Researcher: The binder covers a stretch of strands and neighbouring loops on the target, a SEC-C domain-containing protein from Pseudomonadota.

Target sequence: MTDSCPCGSGKSYSQCCEPYLTDMAQPDTAESLMRSRYTAYTRKDSAYLYKTWHALTQPTSINLDDDEMQWDRLEVIRTEAGSVDDQDGVVEFIAHFTIDGQSGQLHEISEFTKESGIWFYKDGASPQPKTVHKLNNTGRNEPCPCGSGKKYKKCCMA

Starting binder, an 86-residue minibinder: QSNLSPEELLERVKEYQKDYPNLNLIGTRAIRDKNGKKIRAFAFSLAKGVYLYQSIDAGKYFLEFPDGTIVEIPYSLYKEIIRYLQ

Structure prediction before any mutation:
Amino acid sequence: MTDSCPCGSGKSYSQCCEPYLTDMAQPDTAESLMRSRYTAYTRKDSAYLYKTWHALTQPTSINLDDDEMQWDRLEVIRTEAGSVDDQDGVVEFIAHFTIDGQSGQLHEISEFTKESGIWFYKDGASPQPKTVHKLNNTGRNEPCPCGSGKKYKKCCMA
Amino acid sequence: QSNLSPEELLERVKEYQKDYPNLNLIGTRAIRDKNGKKIRAFAFSLAKGVYLYQSIDAGKYFLEFPDGTIVEIPYSLYKEIIRYLQ
């Protein structure tokens, strides 16, 4: 049964997500798009993820090359709108994963929008997001940002 | 100091871990980069107030220290920390 669709629909890959990933069909609901994007993560298909991401929210690059991470199972909890006749939709899901030998869950409420007949992923909410204002990018051999005139490694590192 | 070398960052992690040897997956978190974009990441607790992050799809890795400072780290350091804590 290696042909089962990773998205957990109960269909084979060829009858579920493969037509979307191979551009033979387009998802016509938010849920079908969401399931296809999950399948793309399991197959490390960065091009599909990028293509289906809304232009205003898409990342500058996608990289899925960590072999110690795997997606194990998808549970779709509910949908809100997102039918063939809608312009917006919400899919709530739990994606189960294993990373470096430890199991976890991504519980996400994801928003989708249809533009010119095509569904795009916009964004998702996590139950407890952690927000960072700024990353430090001063090089260790660069002048310390405190203004001392010393290299960073010899000043604020002490 | 948020712009330490990989070697210095590893030694700082080891100091925090002397009393709290941990590598516990705590779920996922969101990190805003310097341009304000949201990066969602797998989160590990390494010690009280010390976290290791692997982004879900951005190819980026981070450390957080107890003062709330978050720094981006290279993949090689991420793997070294994971290996050290196995």

What is that surface like?

Modeller: The target's M69, W71, F97, I99 and L106 form a hydrophobic patch, bordered by acidic residues such as D65, D66, D67 and D100. All structures here are computed rather than measured, and each outcome reflects how a prediction scores the interface.

Researcher: Take Y75→F, in the binder's second helix. The tyrosine has no steady target contact.

Modeller: Predicted affinity is essentially unchanged, so the starting design stays. Phenylalanine makes no steady contact either, which suggests the hydroxyl contributes little.

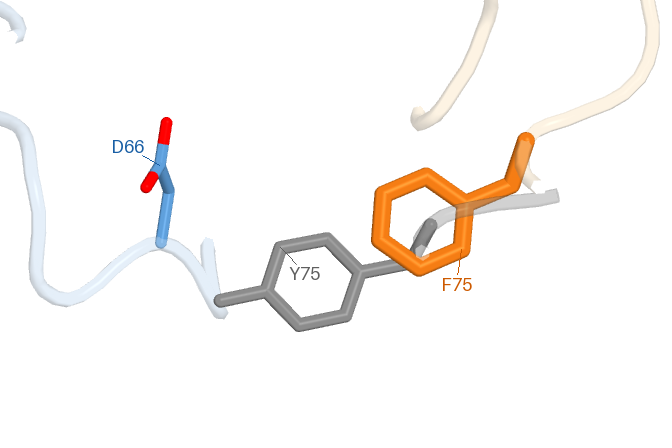
Y75→F near target D66, with the old side chain in gray, the new one in orange and target residues in blue. Throughout, dashed lines are the polar contacts of just the one model drawn; the description keeps to bonds found in a majority of the models.

Researcher: What about D33→L + D57→F + I70→N? Binder D33 grazes target V132, and I70 rests against it. D57, in a loop, hydrogen-bonds to target Y41 and pairs backbones with N63.

Modeller: The modelled interface deteriorates sharply, and the design is dropped. No reliable pose emerges. Losing the aspartate's hydrogen bond to Y41 is a plausible cause, but the three mutations cannot be separated.

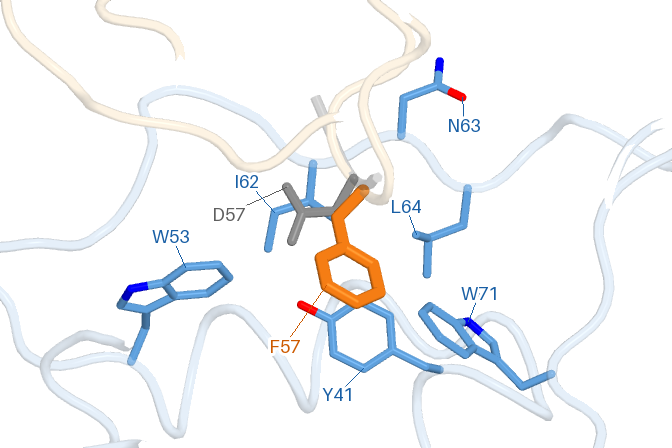
D57→F laid onto the earlier pose, among target Y41, W53, N63 and W71.

Researcher: And L4→E? That leucine sits in the binder's opening loop, without a steady target contact.

Modeller: It is predicted to weaken binding greatly and is rejected. The binder has no dependable placement. The contacts don't explain this, though the leucine might support the binder's own fold.

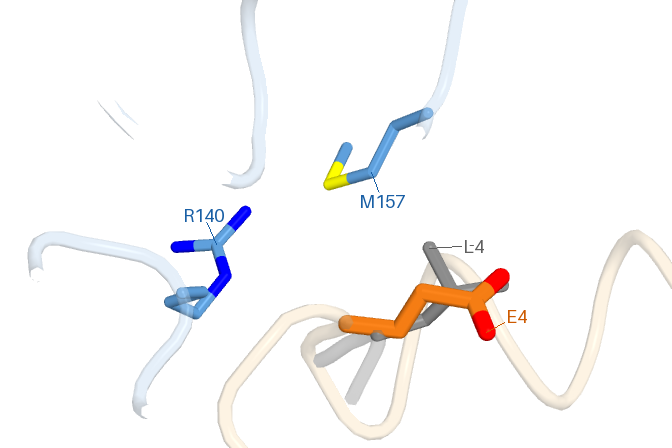
L4→E laid onto the earlier pose, with target R140 and M157.

Researcher: How does K37→R fare? The lysine, on the binder's second strand, hydrogen-bonds to the backbone of target Q58.

Modeller: It is level by the score, so lysine stays. The pose shifts, but arginine makes the same bond. Either long, basic side chain seems able to serve.

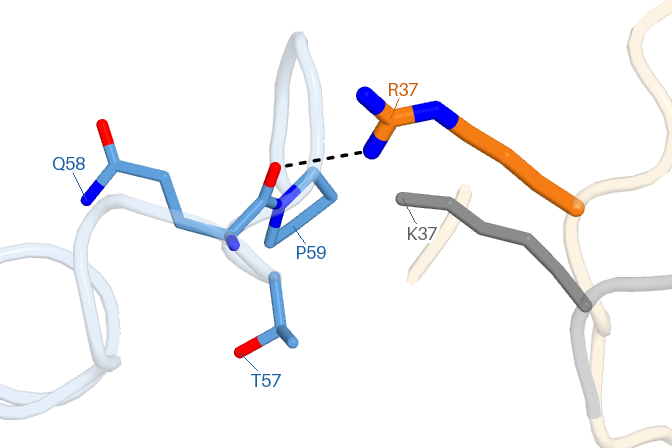
K37→R beside target T57, Q58 and P59.

Researcher: Consider R29→K + I82→T. R29, on the binder's first strand, lies near the like charge of target K130. I82, in the second helix, just brushes target D100.

Modeller: The pair underperforms badly in silico and is discarded. The prediction cannot settle on a pose, and such marginal contacts don't tell us why. Threonine suits a helix less well than isoleucine, but neither mutation is isolated.

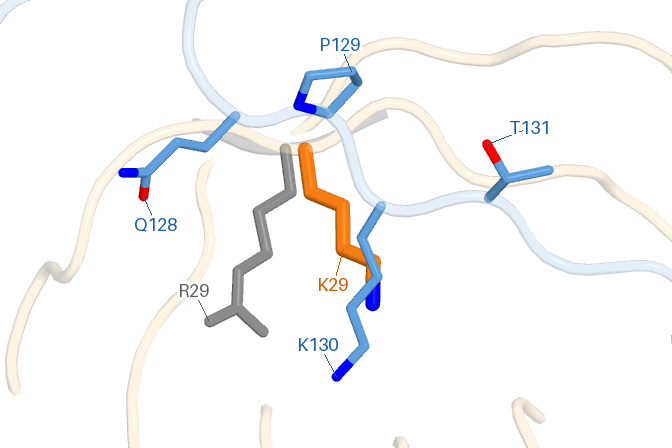
R29→K laid onto the earlier pose, near target P129, K130 and T131.

Researcher: What does F42→W do? This phenylalanine, on the binder's second strand, lies against target M69, W71, F97 and I99.

Modeller: Predicted affinity decreases steeply, so phenylalanine stays. The complex loses any trustworthy pose. Tryptophan's larger double ring probably does not fit the space among those hydrophobic side chains.

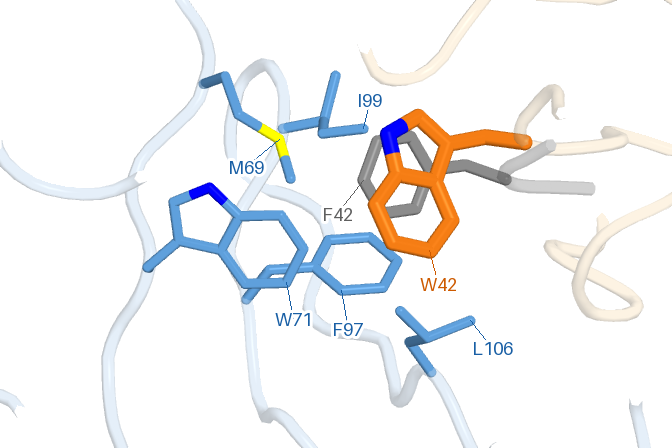
F42→W with target M69, W71, F97, I99 and L106.

Researcher: And R32→K, on the binder's first strand? The arginine only skims target K130, T131 and V132.

Modeller: The modelled interface is about as good as before, and the mutation is not kept. Lysine skims V132 alone. The charge is preserved, and there was apparently little contact to lose.

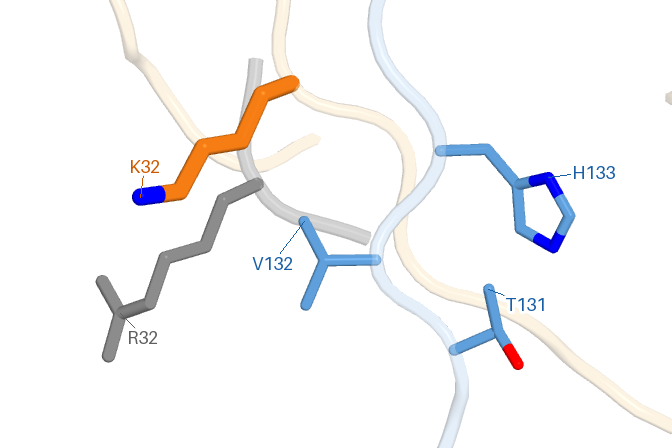
R32→K alongside target T131, V132 and H133.

Researcher: Now K37→R + Q54→R + A58→E. Binder K37 bonds to the target's Q58 backbone. Q54, on the third strand, hydrogen-bonds to target D66, and A58, in a loop, lightly touches target S61 and N63.

Modeller: This design outperforms the start in silico and becomes the best design so far. In a shifted pose, R54 forms a salt bridge with target D66 and lies against I99, E58 rests on P59, and R37 only grazes P59 and T60. Binder I31 and R32 engage the target's tail at H133 and L135, while binder I56 leaves W71.

Arginine plausibly suits position 54, offering a charged tip to the acidic loop and a hydrocarbon stem to the patch. K37→R was neutral alone, which points toward the other two mutations without separating them.

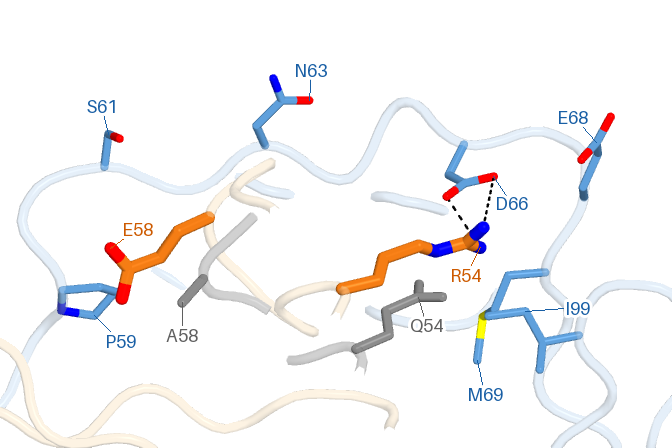
Q54→R + A58→E with target P59, N63, D66 and I99.

Researcher: Building on that, what about N24→E? The asparagine, on the binder's first strand, is barely in contact with target Q102.

Modeller: No real change in binding is predicted, so N24 stays. Glutamate touches Q102 just as lightly. The pose shifts and binder I31 and R32 lose their new tail contacts, which suggests those are dispensable.

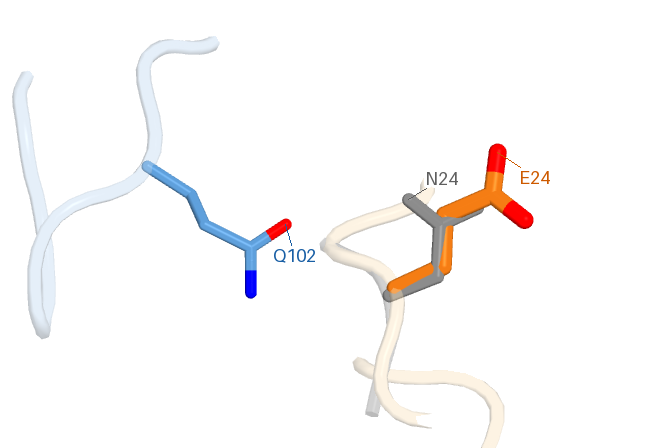
N24→E next to target Q102.

Researcher: How about Q17→S, in the binder's first helix? The glutamine makes no steady contact with the target.

Modeller: Predicted affinity increases, and this is now the best design so far. Serine makes no steady contact either, so the contacts leave the gain unexplained.

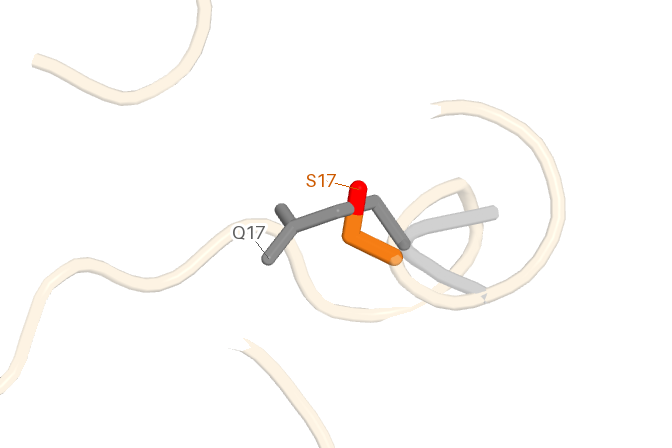
Q17→S with the old binder laid onto the new pose and no target residue close enough to draw.

Researcher: And T69→Y? That threonine, on the binder's fifth strand, brushes target N137.

Modeller: It ties with the best design so far and is not adopted. Tyrosine settles against target N136, but added contact at this polar edge seems to bring little.

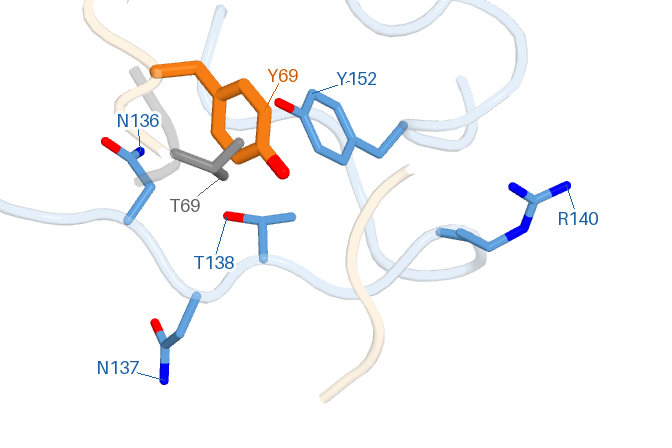
T69→Y near target N136, N137 and T138.

Researcher: Take G27→R + I70→Q. G27, on the binder's first strand, grazes target F97. I70, on the fifth, now lies along target H133, K134 and L135 and pairs backbones with N136.

Modeller: The design is inferior by the score and is set aside. Neither new residue holds a steady contact, although binder K79 and Q86 gain polar links to target D100 as the pose moves. A bulky charge beside the hydrophobic patch could be responsible, as could the loss of isoleucine's packing.

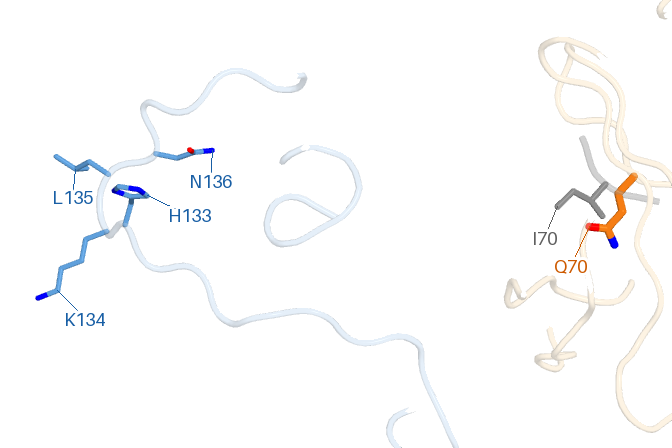
I70→Q with target H133, K134, L135 and N136.

Researcher: What about A30→P + Y75→K? A30, on the binder's first strand, barely reaches target H133, and Y75 still has no steady partner.

Modeller: The modelled interface improves, making this the best design so far. P30 has no steady contact, but K75 forms salt bridges with target D65 and D67. The pose shifts, and binder R54 trades D66 for a salt bridge with D65 and hydrogen bonds to the D65 and D67 backbones. Positive charge facing this acidic loop is a likely explanation, consistent with uncharged phenylalanine changing nothing at 75, though proline may contribute.

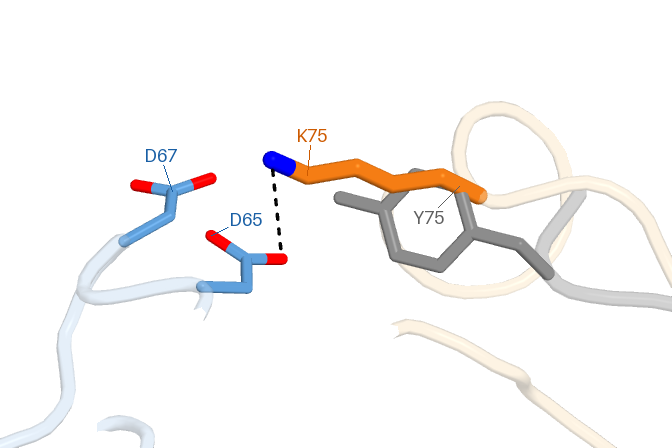
Y75→K facing target D65 and D67.

Researcher: Consider L25→F + R29→Y + F42→L. Binder L25, on the first strand, contacts target F97, I99, Q102 and S103, and its backbone bonds to Q102. R29 has no steady contact, and F42 sits on the hydrophobic patch.

Modeller: Together they are predicted to weaken binding, and none is kept. In a shifted pose, F25 keeps target F97 but moves to G104 and Q105, without the Q102 bond. Y29 meets target K130, L42 holds only M69 and F97, and binder R54 loses D65. Poorer coverage of the patch may be the cost, but this design cannot assign it to one mutation.

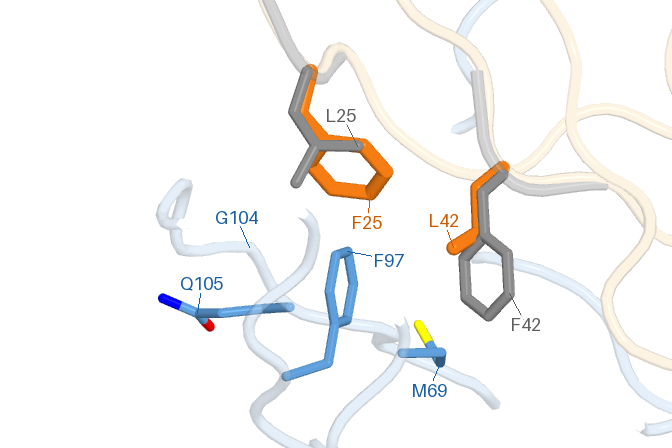
L25→F + F42→L with the old binder laid onto the new pose, beside target M69, F97, G104 and Q105.

Researcher: And R54→V + E58→A? Binder R54 bridges to target D65 and D100, bonds to the D65 and D67 backbones, and lies on M69 and I99. E58 rests on target P59.

Modeller: Predicted affinity decreases, so R54 and E58 stay. Valine retains only I99, and alanine skims S61 and N63. The pose shifts, with binder Y61 and K75 losing their bonds to D65. This fits arginine organising a polar network that valine cannot join, although position 58 changes too.

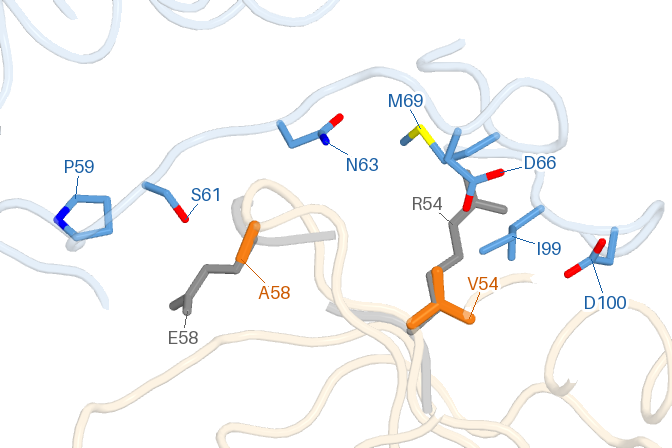
R54→V + E58→A among target P59, N63, D66, I99 and D100.

Researcher: What does F42→L do alone? The phenylalanine still contacts target M69, W71, F97 and I99.

Modeller: It underperforms in silico and is not kept. Leucine holds M69, F97 and I99 but misses W71, and binder R54 loses D65 as the pose moves. With tryptophan apparently too large and leucine too small, phenylalanine seems the closest fit of the three.

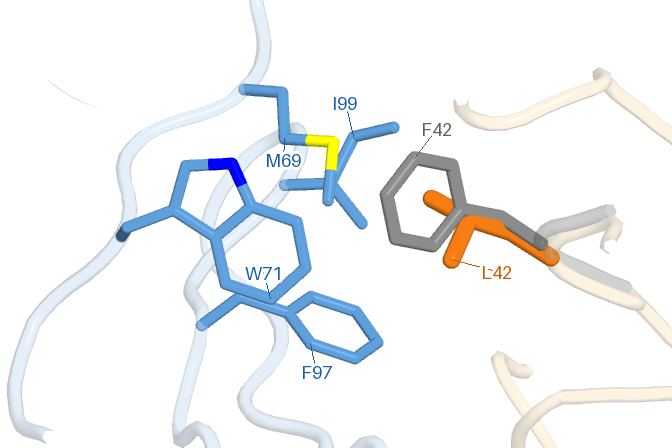
F42→L against target M69, W71, F97 and I99.

Researcher: Which design is best overall?

Modeller: The one carrying Q17→S + A30→P + K37→R + Q54→R + A58→E + Y75→K. It is far superior to the start by the score, and its interface is predicted with confidence.

Final sequence: QSNLSPEELLERVKEYSKDYPNLNLIGTRPIRDKNGRKIRAFAFSLAKGVYLYRSIDEGKYFLEFPDGTIVEIPKSLYKEIIRYLQ

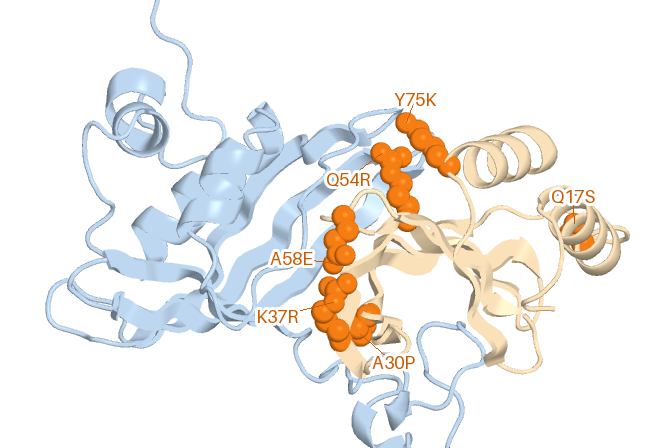
The whole final complex, with the target in pale blue, the binder in pale orange and side chains that differ from the start as orange spheres.

Researcher: So what does this target want from a binder?

Modeller: The predictions favor a closely fitted hydrophobic centre, with phenylalanine at binder position 42, flanked by L25 and T28, covering the target's patch around F97. Beside it, they favor long, positive side chains at 54 and 75, facing target D65 and D67.

Around the rim, the favored design keeps binder D57 bonded to target Y41 and N63, K38 and R40 paired with target D123 and E108, and Y78 bonded to target D100. It also keeps S17, for reasons the contacts don't reveal.

The predictions argue against a larger or smaller side chain at 42 and against glutamate at 4. Less certainly, since these come in combinations, they disfavor removing the charge at 54 or 57 and making 70 polar. Extra contact with the target's tail shows no clear benefit.